Interviewer: What is the target?

Designer: A GNAT family N-acetyltransferase from Vibrionales, possibly just one domain of it, paired with a 66-residue minibinder. Every structure and outcome here comes from computed models of the complex, not from measurement.

Interviewer: The target sequence is: MEIIRFQSQHLEASARLYLESRVATFTFMDTDEYCLTDFVKDTDGEEIWVAVEQGAVIGFISIWKPENFIHHLFVSPKSLKQGVGLKLLNHAKDLSNNLSLKCLVQNTNATQFYLSQGFKILETVGNGPENYHLMSFDVQT

The starting binder is: MSEVEKIFERLLEENKDELSNGQQLNFYQLMILVLVAGMDPESAEREARDFIERVLKKGGSESYTF

Co-folded model of the target and the binder:
Amino acid sequence: MEIIRFQSQHLEASARLYLESRVATFTFMDTDEYCLTDFVKDTDGEEIWVAVEQGAVIGFISIWKPENFIHHLFVSPKSLKQGVGLKLLNHAKDLSNNLSLKCLVQNTNATQFYLSQGFKILETVGNGPENYHLMSFDVQT
Amino acid sequence: MSEVEKIFERLLEENKDELSNGQQLNFYQLMILVLVAGMDPESAEREARDFIERVLKKGGSESYTF
């Protein structure tokens, strides 16, 4: 498995991964309007790294660099528990001394993952299906 | 050339002087995904116009979507 900078040949695979992973993960939300084109719109201007294994995109991380904000971290459901998310997150940690993200409260597996990786919950926002934890990681604190 | 491709080509030509090279690449990537998704021309035009509006209205500033 290699972590490489997103390139044009990764476009369709990453877009399908983004669509399919959100539909599979966010079962507590209405996902009927999610579409393939969301990938380009939701990552515009962001730094994207892909995890590739045997020619297949099996995960990606998208970072809004001005705030060191992890906007997206998605792993193929077929590759869960293979350490793909950890390798992507460690790559982001190698690029910056601080990181932040928003993690949906109902996505409890993701919350436990980030907590295990040294993130802290700063606050919890909202009260509907899109309520989220604001989480941060800082090597110097 | 398909109707979707004609729509994207027209909108790019109308706006390219205001789009960076990177934004033009992203607009092209958007067209590819619209074609792969099989969107009808009306939905495709809405996607293309929404992308352009978001990019130009921000004036180089970005806001996050969750």

Where do they meet?

Designer: The binder's second and third helices lie against a largely helical target surface, with nonpolar Leu11, Ala15, Leu36 and Val40 alongside polar Glu12, Thr37, Lys41 and Asp44. The binder's tail reaches target Lys102, on a strand.

Interviewer: Each round edits the incumbent, the best binder so far. How does N26D+F66W fare?

Designer: It ranks about level with the start. Binder Asn26 hydrogen-bonds to target Asp44, whereas aspartate puts like charges together. In the tail, tryptophan rests on target Lys102 as phenylalanine does. Neither edit is kept.

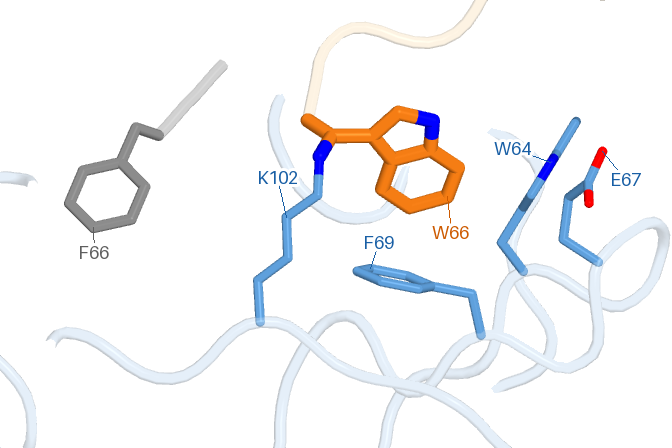
F66W near target Phe69 and Lys102, with the old binder overlaid on the new pose; old side chains are gray, new ones orange and target residues blue. These views use one predicted model apiece and draw its polar contacts as dashes; some don't hold up in repeat predictions, and the text doesn't count them.

Interviewer: What about L33F+A37I?

Designer: Computed binding drops sharply, and the model cannot place the binder reliably. In the incumbent's second helix, Leu33 nestles among target Leu11, Ala15, Leu36, Thr37 and Val40, while Ala37 grazes target Leu36. Both replacements add bulk, so crowding is plausible.

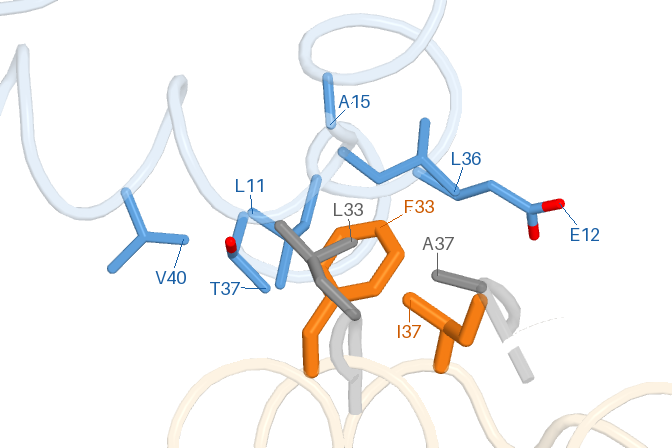
L33F+A37I with target Leu11, Ala15, Leu36 and Thr37.

Interviewer: And Y28R?

Designer: It ranks better and becomes the incumbent. Neither side chain at this second-helix position keeps in contact with the target, and binder Leu30 loses its contact with target Val40, so the contacts don't explain the gain.

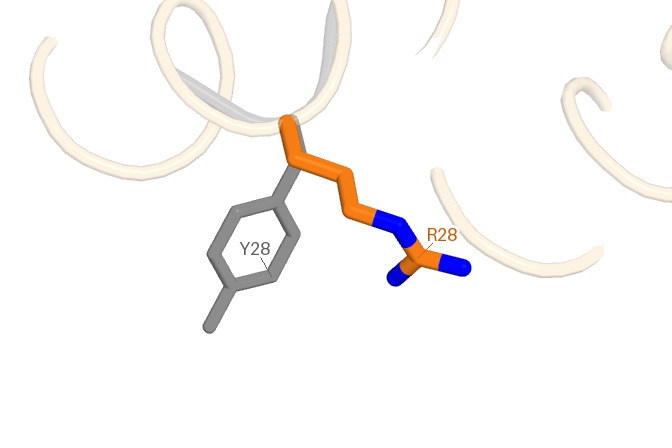
Y28R, with no target residue near enough to show.

Interviewer: What does F51V+R54E do?

Designer: That is expected to be a weaker binder. In the third helix, Phe51 brushes target Val40 and Arg54 brushes target Lys41. Afterwards the pose moves, valine leans on that lysine, and glutamate finds no lasting partner despite its complementary charge.

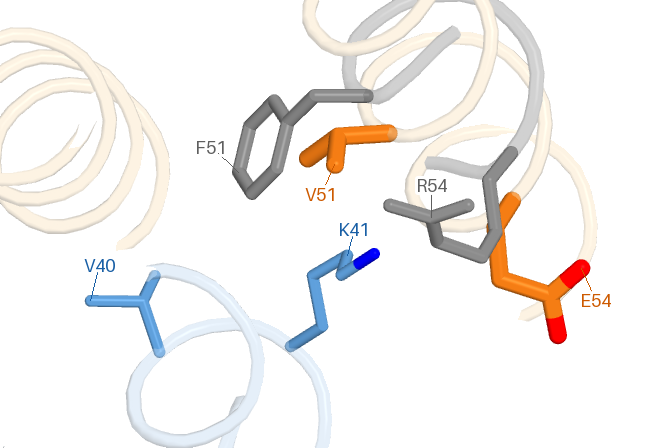
F51V+R54E with target Val40 and Lys41.

Interviewer: How about Q29R+V36A?

Designer: Computed binding goes up, and both edits are kept. Binder Gln29 lies against target Leu11; the longer arginine also reaches target Phe6. Alanine only skims target Glu12, Arg16 and Leu36, where valine sits firmly against Glu12 and Leu36. Extra reach or less bulk could be responsible.

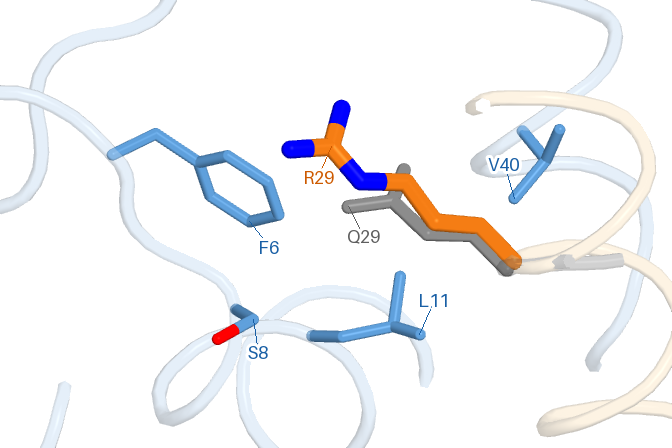
Q29R with target Phe6, Ser8, Leu11 and Val40.

Interviewer: Next is L33F+V34N.

Designer: It ranks far worse, with no dependable pose. Binder Val34 has just a light contact with target Thr37, so I suspect the rigid ring replacing the well-surrounded Leu33, though asparagine also suits a helix poorly.

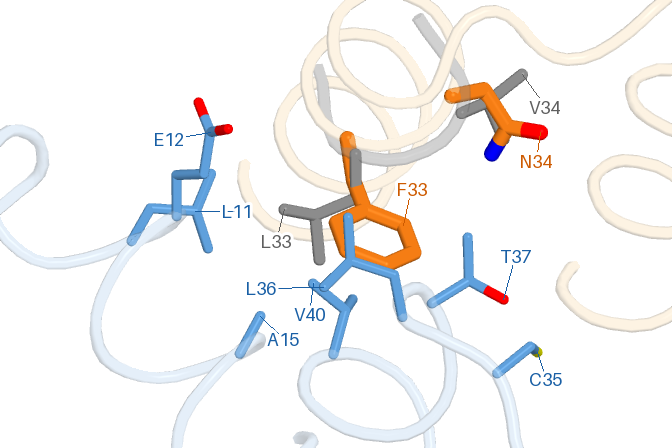
L33F+V34N overlaid on the earlier pose, with target Leu11, Leu36, Thr37 and Val40.

Interviewer: And L33E+A36P?

Designer: A much weaker binder is predicted, and its placement is uncertain. Glutamate would bring charge into Leu33's largely nonpolar seat. Proline, replacing the lightly engaged binder Ala36, could disrupt the helix. Either might suffice.

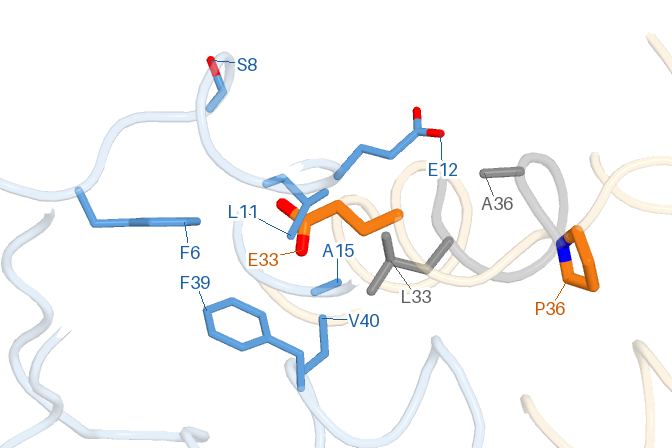
L33E+A36P overlaid on the earlier pose, with target Leu11, Glu12 and Ala15.

Interviewer: What happens with N21D+A44G?

Designer: The pair ranks better and is carried forward. These positions, in the second and third helices, make no persistent target contact before or after. Binder Glu47 gains packing against target Thr37, so any benefit seems indirect.

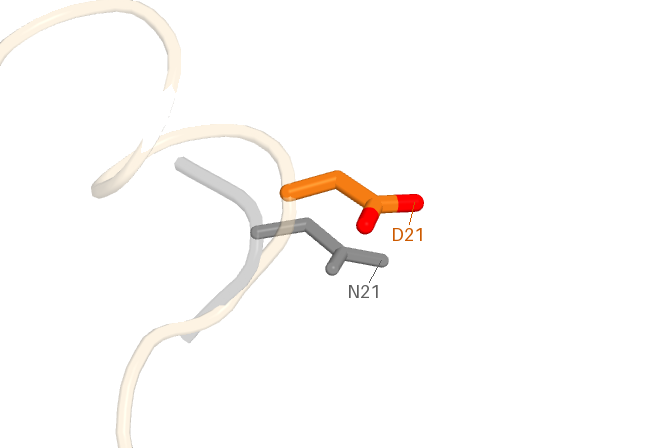
N21D, with no target residue within drawing range.

Interviewer: Then R29Y+A36N?

Designer: Computed binding goes down a long way. Tyrosine still covers target Phe6 and Leu11 but lacks Arg29's hydrogen bond to target Ser8. Asparagine hydrogen-bonds to target Glu12, which alanine simply rests against. The pose shifts, parting binder Leu33 from target Val40 and binder Ala37 from target Leu36. One new hydrogen bond apparently cannot offset those losses.

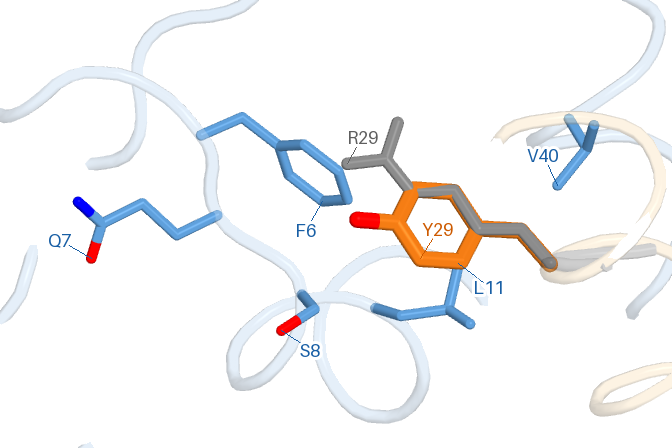
R29Y with target Phe6, Ser8 and Leu11.

Interviewer: How does N26K+L33Y compare?

Designer: It ranks far below the incumbent, without a trustworthy pose. Lysine could in principle pair with target Asp44, Asn26's hydrogen-bond partner, but tyrosine probably fits Leu33's space badly.

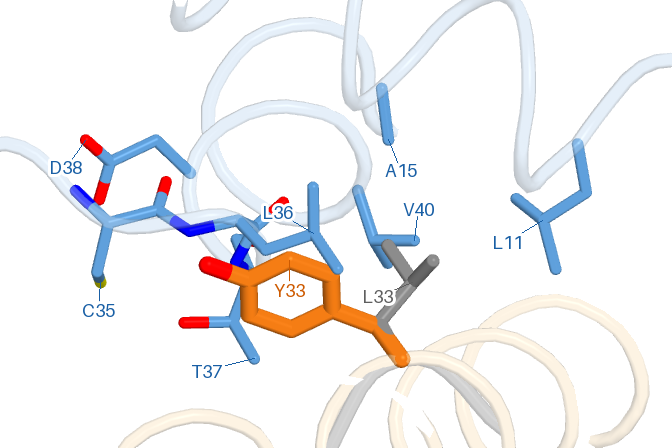
L33Y overlaid on the earlier pose, with target Leu11, Ala15, Leu36 and Val40.

Interviewer: And L33W+R54D?

Designer: Computed binding falls steeply, and no pose is convincing. Tryptophan is much bulkier than Leu33. Binder Arg54 now lies along target Lys41 and hydrogen-bonds to its backbone, a bond that aspartate's short, acidic side chain is unlikely to replace.

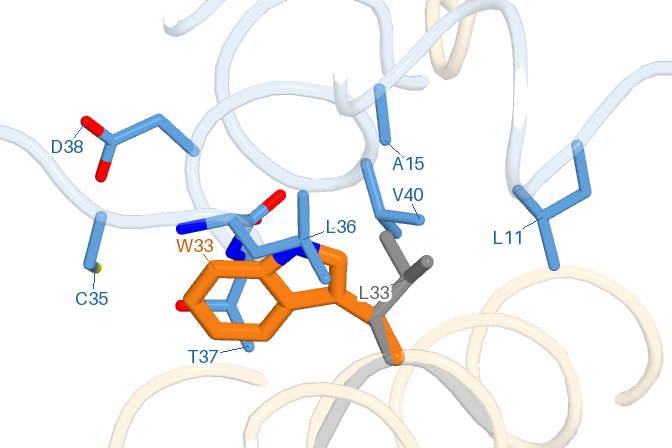
L33W overlaid on the earlier pose, with target Leu11, Ala15, Leu36 and Val40.

Interviewer: What of F27H+L30V?

Designer: This is expected to be a stronger binder, and it takes over as incumbent. Position 27 stays clear of the target, while valine keeps leucine's contacts with target Thr37 and Val40. The binder resettles: its Asn26 and Arg29 gain target Val40, and its Asp50 gains target Lys41. Meanwhile its Arg29, Leu33 and Met39 lose target Phe6, Val40 and Thr37, respectively. The smaller valine may allow this seating, but the edits aren't separated.

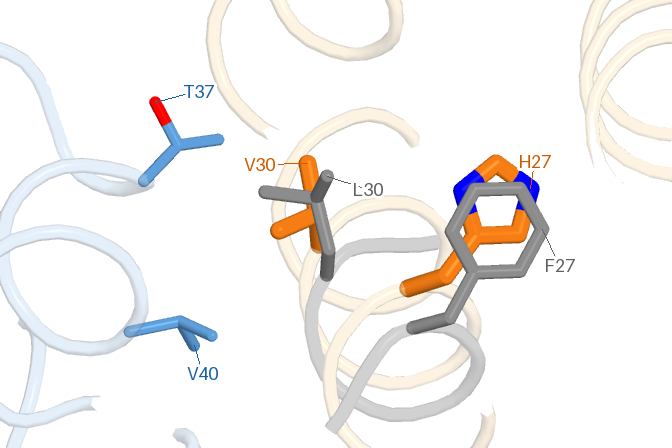
L30V and F27H with target Thr37 and Val40.

Interviewer: What comes of Q23R+T65I?

Designer: It ranks much worse, and the pose becomes unreliable. Binder Gln23 only grazes target Asp44, but the tail's Thr65 is closely engaged. It fits against target Ile70, His71 and Leu101, hydrogen-bonds to Ile70's backbone, and pairs backbone to backbone with Lys102. Isoleucine lacks the hydroxyl, which is my likelier explanation.

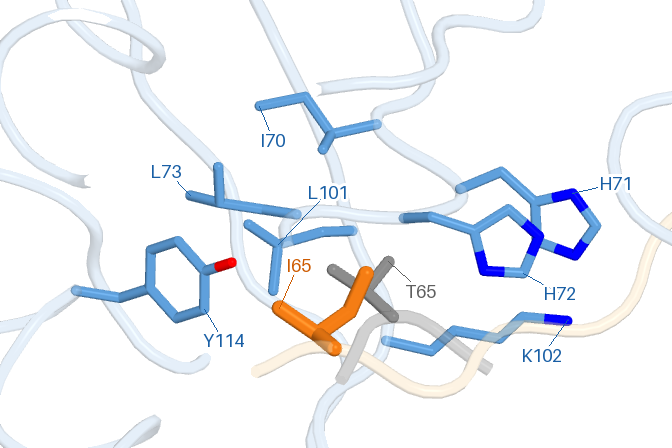
T65I with target Ile70, His71, Leu101 and Lys102.

Interviewer: And Y64F?

Designer: Computed binding hardly changes, so the incumbent stays. Binder Tyr64 lies against target Leu104 and Tyr132; phenylalanine instead meets target Trp64, Phe69 and His71. Binder Asp50 also stops packing against target Lys41. The ring seems to have two comparable resting places.

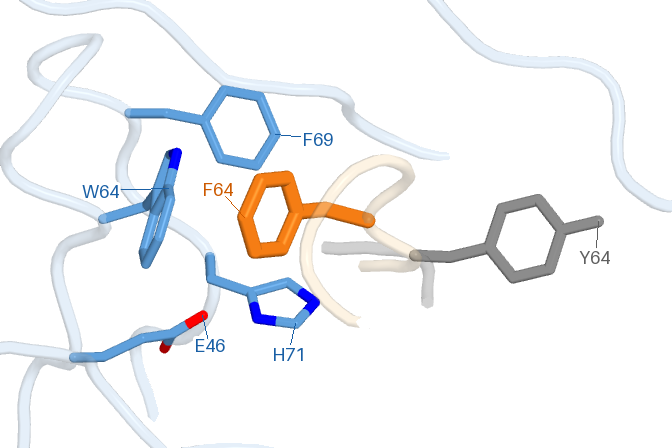
Y64F with target Trp64, Phe69 and His71, the old binder overlaid on the new pose.

Interviewer: How about M39L+E47G?

Designer: It is expected to be a far weaker binder, with no credible pose. Met39, in a binder loop, only brushes target Cys35 and Thr37. Binder Glu47, though, hydrogen-bonds to target Thr37 and forms a salt bridge with target Lys41. Glycine can do neither and may loosen the third helix, making it the stronger suspect.

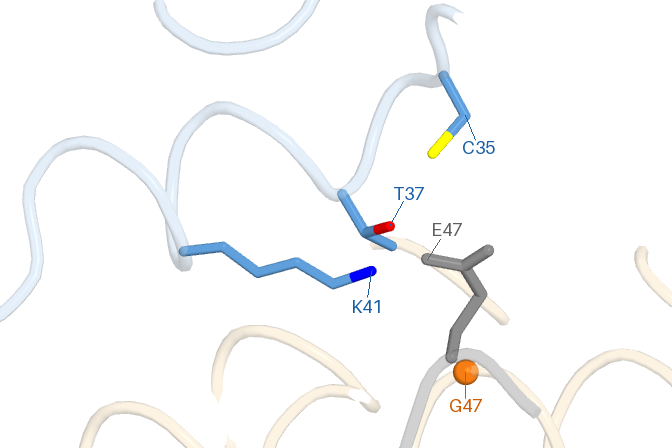
E47G with target Cys35, Thr37 and Lys41.

Interviewer: What does F66W do alone?

Designer: The ranking is essentially unchanged, and the edit is not kept. Binder Phe66 now sits among target Phe26, Phe74 and Leu104, while tryptophan keeps only Phe74. The larger ring offers no predicted advantage.

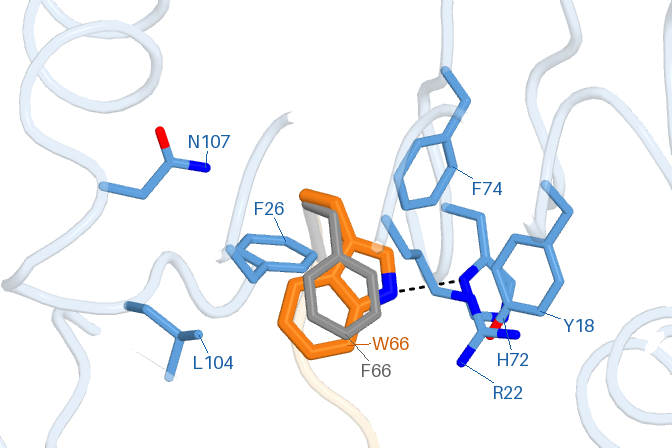
F66W with target Phe26, Phe74 and Leu104.

Interviewer: And A36K+F51Y?

Designer: It roughly ties with the incumbent, which stays. Unlike alanine, lysine forms a salt bridge with target Glu12. Binder Phe51 rests on target Lys41 and Asp44; tyrosine leaves the lysine and adds a hydrogen bond to the aspartate. Binder Arg29 also regains target Phe6. The new polar bonds may merely repay the cost of shedding water.

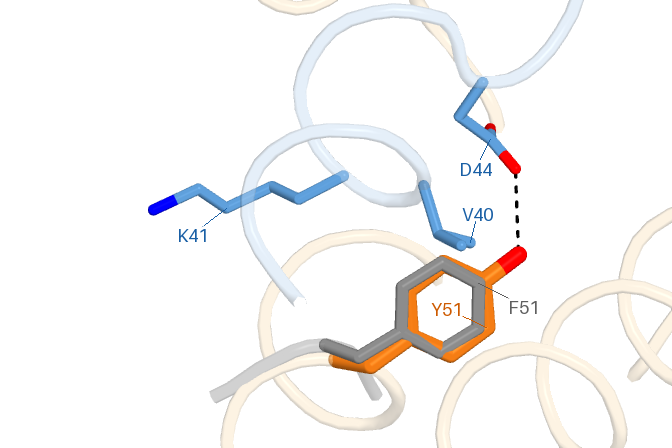
F51Y with target Val40, Lys41 and Asp44.

Interviewer: What about Q23V+V55A?

Designer: Computed binding goes down. Both positions just skim target Asp44 before and after, and binder Tyr64 gains a contact with target Glu130. Those contacts leave the decline unexplained.

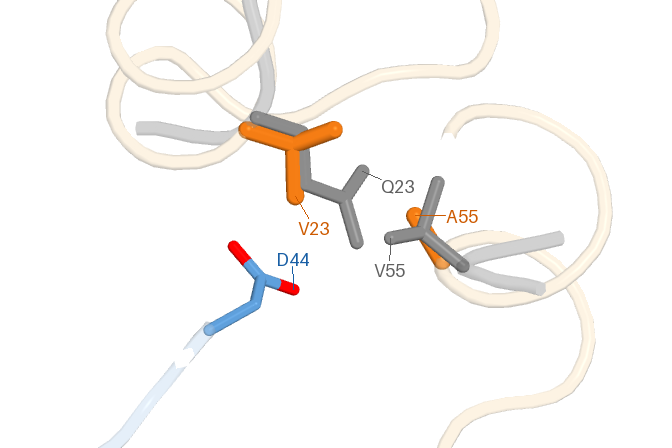
Q23V+V55A with target Asp44.

Interviewer: Which design is best overall?

Designer: The one carrying N21D+F27H+Y28R+Q29R+L30V+V36A+A44G. It ranks far better than the start, with a confidently predicted interface. Its sequence is: MSEVEKIFERLLEENKDELSDGQQLNHRRVMILVLAAGMDPESGEREARDFIERVLKKGGSESYTF

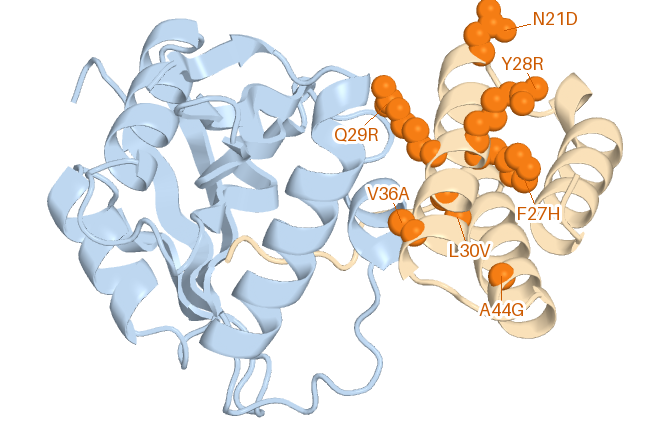
The final complex, target pale blue and binder pale orange, with side chains that differ from the start as orange spheres.

Interviewer: So what does this target want from a binder?

Designer: The predictions favor leucine at binder position 33, against target Leu11, Ala15 and Leu36. Around it, they favor nonpolar Val30, Ile32 and Ala37, with Arg29 reaching target Ser8 and Asn26 bonding to target Asp44. Alanine suffices at 36.

On the third helix, they favor binder Glu47 bridging target Thr37 and Lys41. Binder Asp50 also pairs with that lysine, Phe51 lies against it, and Arg54 pairs with target Asp42. In the tail, they favor Thr65 bonding to the target's strands, flanked by aromatic rings whose exact identity seems to matter less.

They argue against rings or a negative charge at 33, proline in the second helix, acids at 54, and losing Glu47 or Thr65, although all of that evidence comes from paired edits. Extra polar bonds alone do not ensure better computed binding, and positions away from the interface can still matter.